Q: What is the target, and where is its site?

A: It is an AraC family transcriptional regulator from Cyanophyceae, possibly just one domain. The site is mostly helical, with an adjoining loop.

Q: The target sequence is: MKPKTIEKIYEARARLVAQLESPPSVLELAQQVGLCDRTLRRGFRELFGTSVIGYLTQQRLYQAKDLLSQGNYTVAEVANNVGYSHLGHFSAAFRKQFGVSPKQWMLSN

The starting binder, a nanobody, is: DVQLQASGGGSVQAGGSLRLSCVASQNLSPGYIVGWYRQVPGSQRERVALIVDGYTYYAGSVEGRFTISRDNAKNSIYLQMNNLKPEDSAVYYCRAGDLGSYWGQGTQVTVSS

The two are predicted to dock like this:
């Protein structure tokens, strides 16, 4: 992979992380950094070990876990903060990632 | 375990400047996302500035006024805040990590009209 392409994939990661709650689509992200969709998707796999959507999901869920551990938020507030509009979808994704519900995590931590 | 210690907050009049510092207890991995966040009581913590792999990102409300920087030799992250406004008043927290995060304990910034 060319050095300039590597730079653009790291820029795409930076843009995605900066916009977790309202992220661009994969196509929009590719356009913003000057890559085609296929190159962006391949680059995320090669450099970060996951898909663009998988990376976004991981970042959202780990940030949610940190917020729940702080004890200052409801589960619904945390879900909204990290970009989930549906609490049920958030809870299912969180349980899939961490093996416990957000409520269980908050009560144990 | 990385411990982060934030400092440099204080009271300043609108239009003034402050520089926040955040010192890590050990070397920060080059791959870490580093940043500054802020929180007003009763609100959620908001991203102010990030460095991700050498790229910087700013919240729209602070762009052009705030500058984040990182000094790897000093294990430090800085936030230079210029042209401060009353709405910038908050507790400012530094962050470092990749998927999980280490957080500083915060430093208060108060901007008077």
């Amino acid at each position: 992979m060319k050095p300039k392409t590597i730079e653009k994939i790291y820029e795409a990661r930076a843009r995605l992380v900066a916009q977790l709650e309202s992220p661009p689509s994969v196509l929009e992200l590719a356009q913003q950094v000057g890559l085609c969709d296929r190159t962006l998707r391949r680059g995320f796999r090669e450099l970060f070990g996951t898909s663009v959507i998988g990376y976004l999901t991981q970042q959202r869920l780990y940030q949610a876990k940190d917020l729940l551990s702080q004890g200052n938020y409801t589960v619904a507030e945390v879900a909204n903060n990290v970009g989930y509009s549906h609490l049920g979808h958030f809870s299912a994704a969180f349980r899939k990632q961490f093996g416990v519900s957000p409520k269980q995590w908050m009560l144990s931590n | 375990d990385v411990q982060l210690q934030a400092s440099g907050g204080g009271s300043v009049q609108a239009g003034g400047s402050l520089r926040l510092s955040c010192v890590a207890s050990q070397n920060l991995s080059p791959g870490y996302i580093v940043g500054w966040y802020r929180q007003v009581p009763g609100s959620q913590r908001e991203r102010v500035a990030l460095i991700v792999d050498g790229y910087t990102y700013y919240a729209g409300s602070v762009e052009g006024r705030f500058t984040i920087s990182r000094d790897n030799a000093k294990n430090s992250i800085y936030l230079q805040m210029n042209n401060l406004k009353p709405e910038d008043s908050a507790v400012y927290y530094c962050r470092a990590g990749d998927l999980g995060s280490y957080w500083g304990q915060g430093t208060q910034v108060t901007v008077s009209s």

How do they meet?

A: Numbering each chain sequentially, the binder's CDR2 lies along target Y10 to A18, CDR3 reaches target Y62 and D66, and the framework meets target Y73. All structures and binding effects here are inferred by computation, not observed.

Q: Binder G100, in CDR3, only grazes target Y62 and D66. After G100E, how well does this binder bind?

A: Probably far better. The glutamate packs against target Y62 and forms a salt bridge with target K65, plausibly supplying both surface and charge that glycine lacks. This mutant becomes the running best.

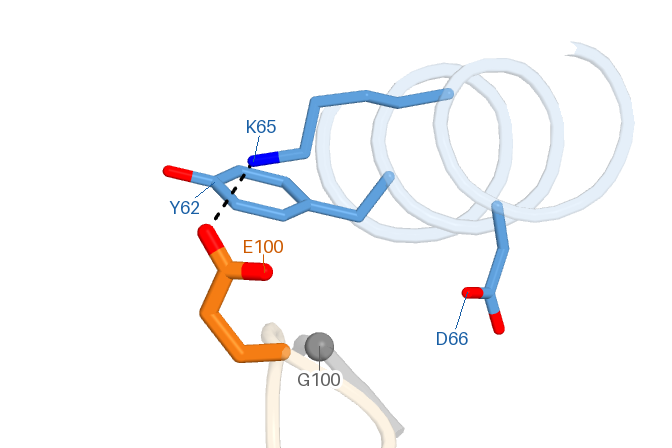
G100E beside target Y62, K65 and D66, with the old side chain gray, the new one orange and target residues blue. Only one of the repeated predictions is pictured each time, with dashes for its possible hydrogen bonds; the text goes by what most predictions agree on, which may be fewer bonds.

Q: Binder Y55, in CDR2, rests on target E11 and A14. How does Y55H stack up against the running best?

A: Behind it, in the predictions. Histidine keeps target E11 but loses A14, perhaps because its smaller, more polar ring covers the helix less well.

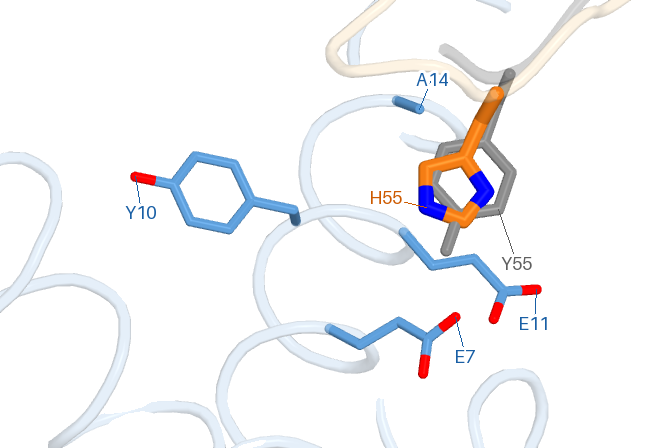
Y55H with target E7, Y10, E11 and A14.

Q: Binder V52, in CDR2, touches target A14 and V17, while binder S101, in CDR3, hydrogen-bonds to target D66. What happens with V52W/S101R?

A: Binding probably deteriorates sharply. Arginine gains hydrogen bonds to target Q59 and Q63, but tryptophan keeps only target A14, and binder D53 loses its salt bridge to target R13. Crowding by tryptophan is plausible, though neither substitution is isolated.

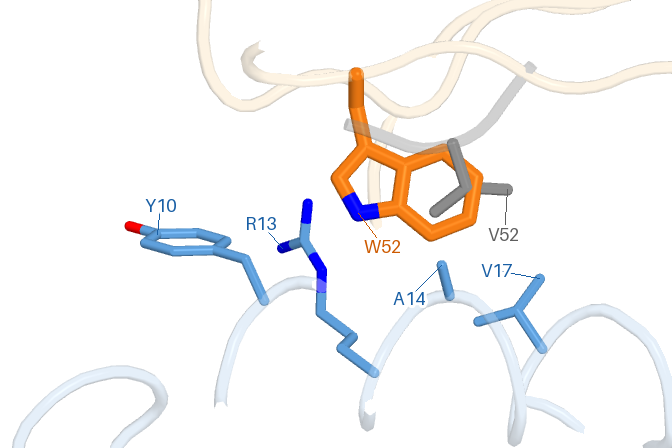
V52W with target Y10, R13, A14 and V17.

Q: Binder D98, in CDR3, skims target R13 and Q59. After D98G, how well does it bind?

A: Probably less well. Glycine just brushes target Q59, and such faint contacts do not explain the drop.

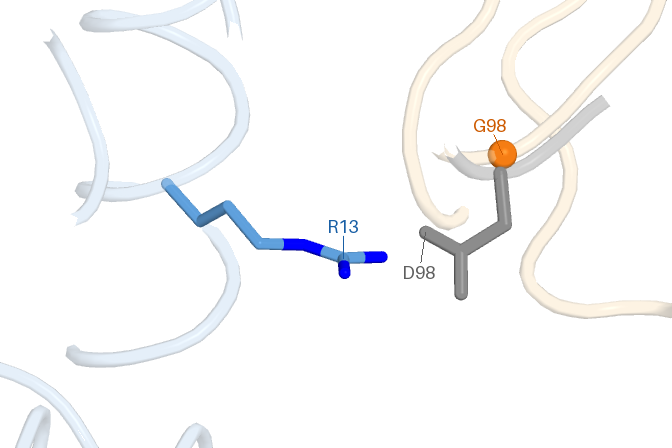
D98G near target R13.

Q: In the binder's CDR2, T56 has no steady contact and Y57 lies on target A14 and A18. How does T56A/Y57F compare?

A: It is predicted to come out ahead and becomes the running best. Phenylalanine keeps both alanines and adds target R15, while binder A56 stays out of contact. A ring without a hydroxyl may suit this nonpolar patch, but the credit belongs to the pair.

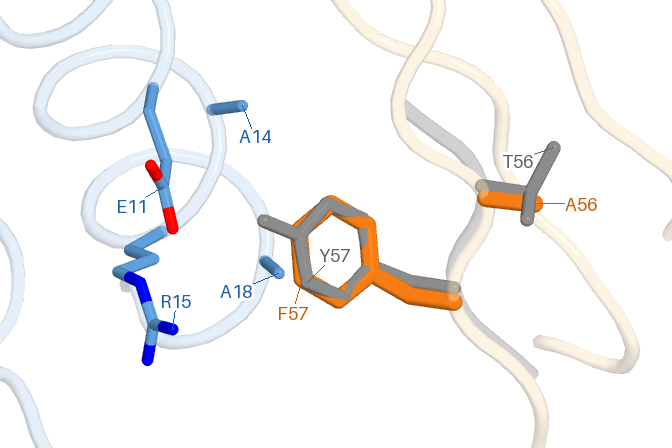
T56A/Y57F with target E11, A14, R15 and A18.

Q: Binder V34, in CDR1, has no steady contact, and binder D98 still skims target R13 and Q59. What happens with V34L/D98G?

A: Binding probably improves, so both carry forward. Neither new residue makes a firm contact, though target V17 now meets binder L50 instead of V52. Since D98G alone fares worse on the earlier design, leucine may help by adjusting the binder's internal packing, but it is never tried alone.

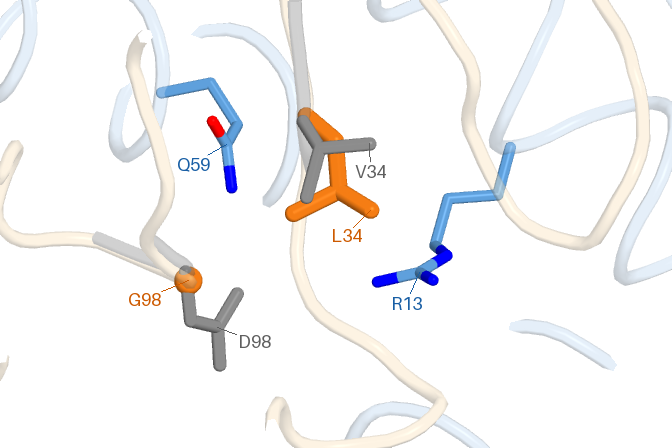
V34L/D98G with target R13 and Q59.

Q: Binder Y55 still covers target E11 and A14. After Y55K, how well does it bind?

A: Probably far less well. Lysine touches target E11 without a salt bridge and loses A14, while binder G31 loses its hydrogen bond to target R13. A flexible, charged chain seems a poor replacement for a broad ring.

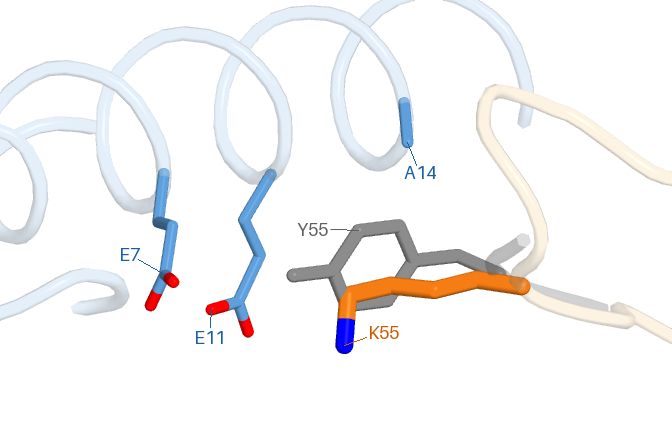
Y55K with target E7, E11 and A14.

Q: Binder E100 lies against target Y62 and pairs with target K65. How does E100G stack up?

A: Far behind, by prediction. The salt bridge goes, glycine hardly reaches target Y62, and neighbouring binder L99 comes away from target Q58 and Y62. Glutamate appears to anchor this stretch of CDR3.

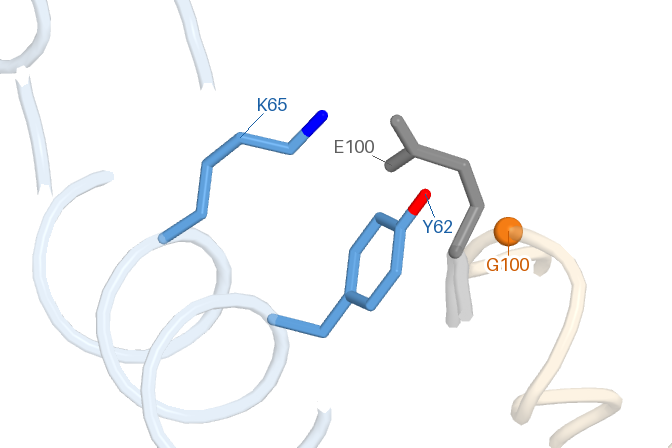
E100G with target Y62 and K65.

Q: Binder D53, in CDR2, packs against target Y10 and forms a salt bridge with target R13. What happens with D53Y?

A: Binding probably deteriorates greatly. Tyrosine touches target E7 and Y10 but gives up the salt bridge, and binder Y55 slips off target A14. The added surface apparently cannot replace the charge pairing.

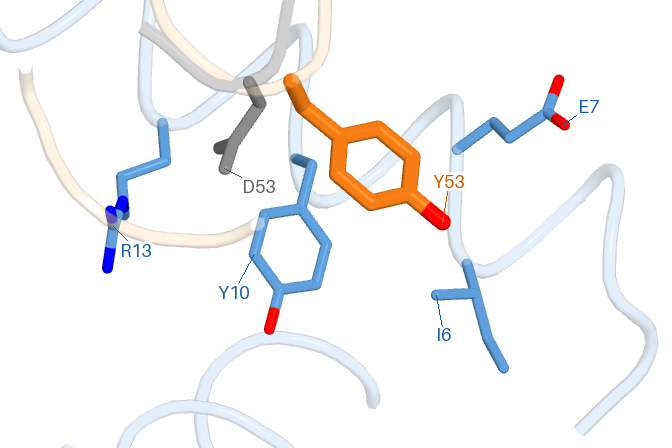
D53Y with target I6, E7, Y10 and R13.

Q: In CDR1, the backbone of binder G31 hydrogen-bonds to target R13, and binder I33 touches target V17. After G31Y/I33M, how well does it bind?

A: Probably less well. Methionine keeps target V17, but tyrosine finds no steady partner and the backbone bond disappears. Binder Y32 gains contacts, so the loop may rearrange; neither substitution can be blamed individually.

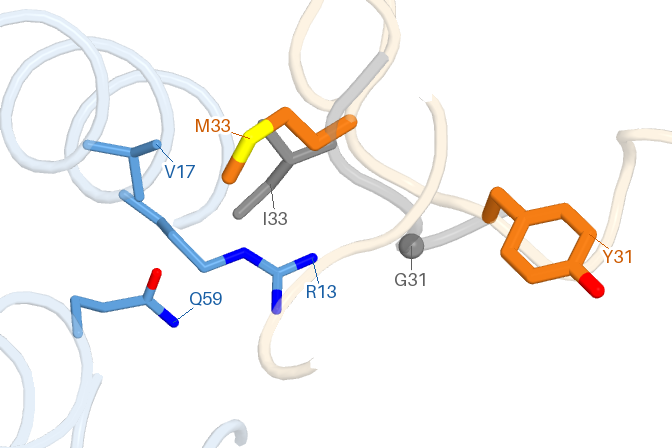
G31Y/I33M with target R13, V17 and Q59.

Q: Binder D53 still holds target Y10 and R13. How does D53G compare with the running best?

A: It is predicted to fall behind. Glycine loses the packing and the salt bridge, which again suggests that the acid matters. The drop is smaller than with tyrosine, perhaps because there is no bulk to accommodate.

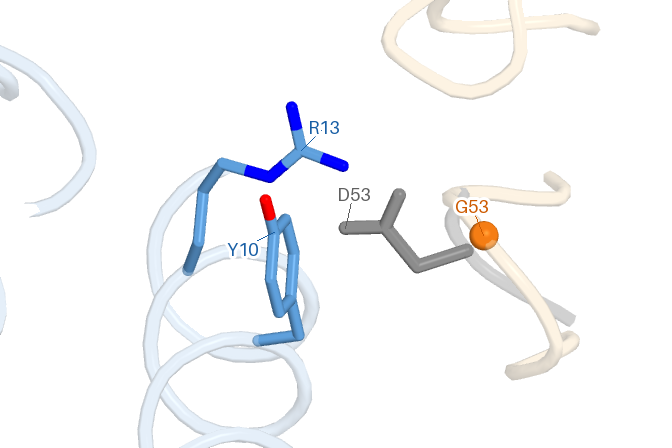
D53G with target Y10 and R13.

Q: Binder L50, in CDR2, sits against target V17 and A18. What happens with L50Y?

A: Binding probably deteriorates severely, and no reliable bound arrangement emerges. Tyrosine may be too large for this close nonpolar fit.

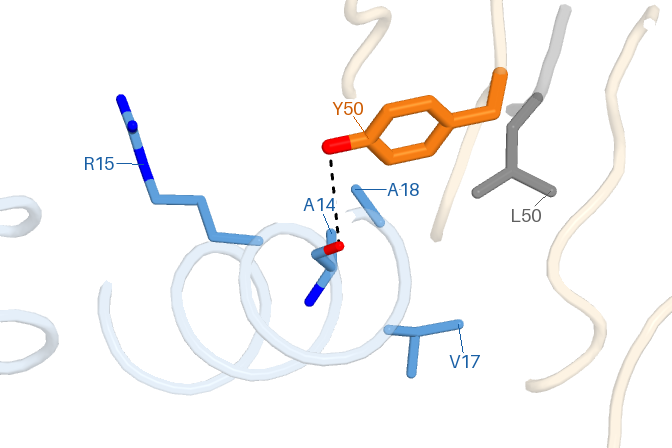
L50Y with target A14, R15, V17 and A18.

Q: Binder V52 now rests on target A14. After V52E, how well does it bind?

A: Probably much less well, and the complex cannot be modelled with confidence. Burying a charge against alanine is a likely cost.

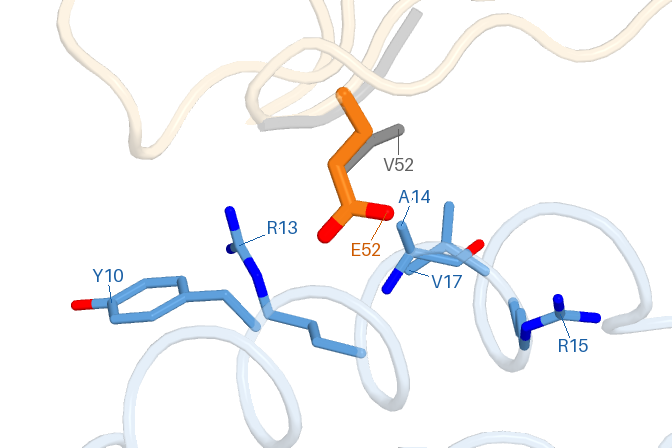
V52E laid onto the earlier design's pose, with target Y10, R13, A14, R15 and V17.

Q: How does Y55F stack up, given that binder Y55 lies across target E11 and A14?

A: Roughly level in the predictions, so the running best keeps tyrosine. Phenylalanine preserves both contacts. Together with histidine and lysine, this suggests that the six-membered ring matters and the hydroxyl is dispensable.

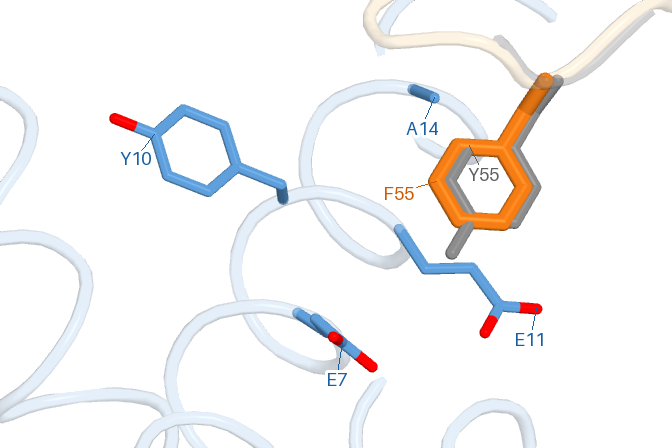
Y55F with target E7, Y10, E11 and A14.

Q: Binder L50 covers target V17 and A18, and binder F57 covers target A14, R15 and A18. What happens with L50P/F57R?

A: Binding probably deteriorates badly, with no dependable placement on the target. Proline could distort the binder's strand and arginine could repel target R15, but their effects cannot be separated.

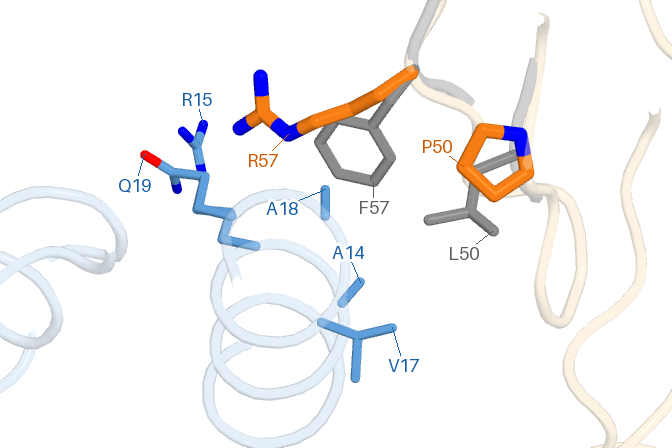
L50P/F57R laid onto the earlier design's pose, with target A14, R15, V17, A18 and Q19.

Q: Binder Y55 meets target E11 and A14, and binder E100 meets target Y62 and K65. After Y55K/E100L, how well does it bind?

A: Probably far less well, and the pose is uncertain. Y55K alone already carries a large predicted penalty. Leucine cannot pair with target K65, though its share of the loss is unknown.

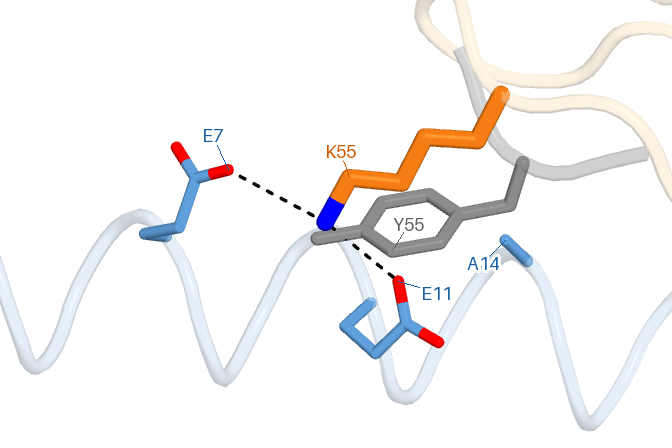
Y55K with target E7, E11 and A14.

Q: Binder G98 only brushes target Q59. How does G98S compare?

A: It is predicted to be roughly level, so glycine stays. The serine's backbone hydrogen-bonds to target Q59, apparently adding little.

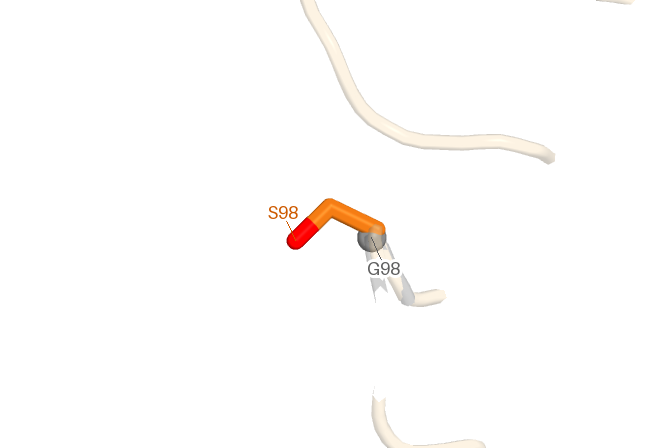
G98S, with no target residue close enough to be drawn.

Q: Which design is best overall?

A: The one carrying V34L/T56A/Y57F/D98G/G100E, with a confidently modelled interface and predicted binding far better than the start.

Its sequence is: DVQLQASGGGSVQAGGSLRLSCVASQNLSPGYILGWYRQVPGSQRERVALIVDGYAFYAGSVEGRFTISRDNAKNSIYLQMNNLKPEDSAVYYCRAGGLESYWGQGTQVTVSS

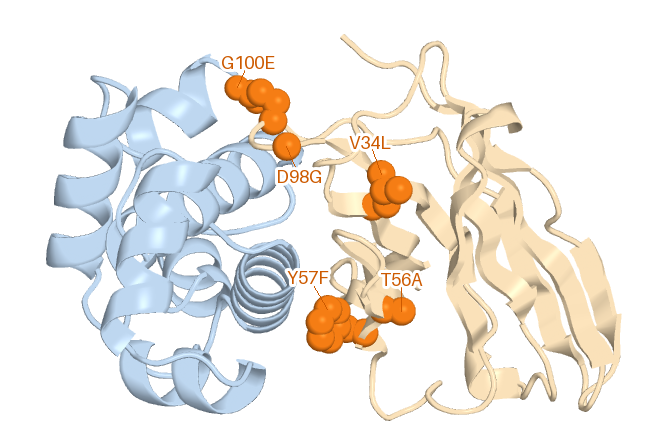
The final complex, with the target pale blue, the binder pale orange and side chains that differ from the start as orange spheres.

Q: What does this target want from a binder?

A: The predictions favor two acids: binder E100 against target Y62 and K65, and binder D53 against target Y10 and R13. Over target A14, V17 and A18, they favor modest nonpolar side chains at binder positions 50 and 52, with tyrosine or phenylalanine at 55 and phenylalanine, gained alongside A56, at 57. Binder G31 and I33 are best left in place, and L34 is favored in combination with a small residue at 98. They disfavor removing either acid, adding bulk at binder 50 or 53, and placing charge at binder 52 or 55.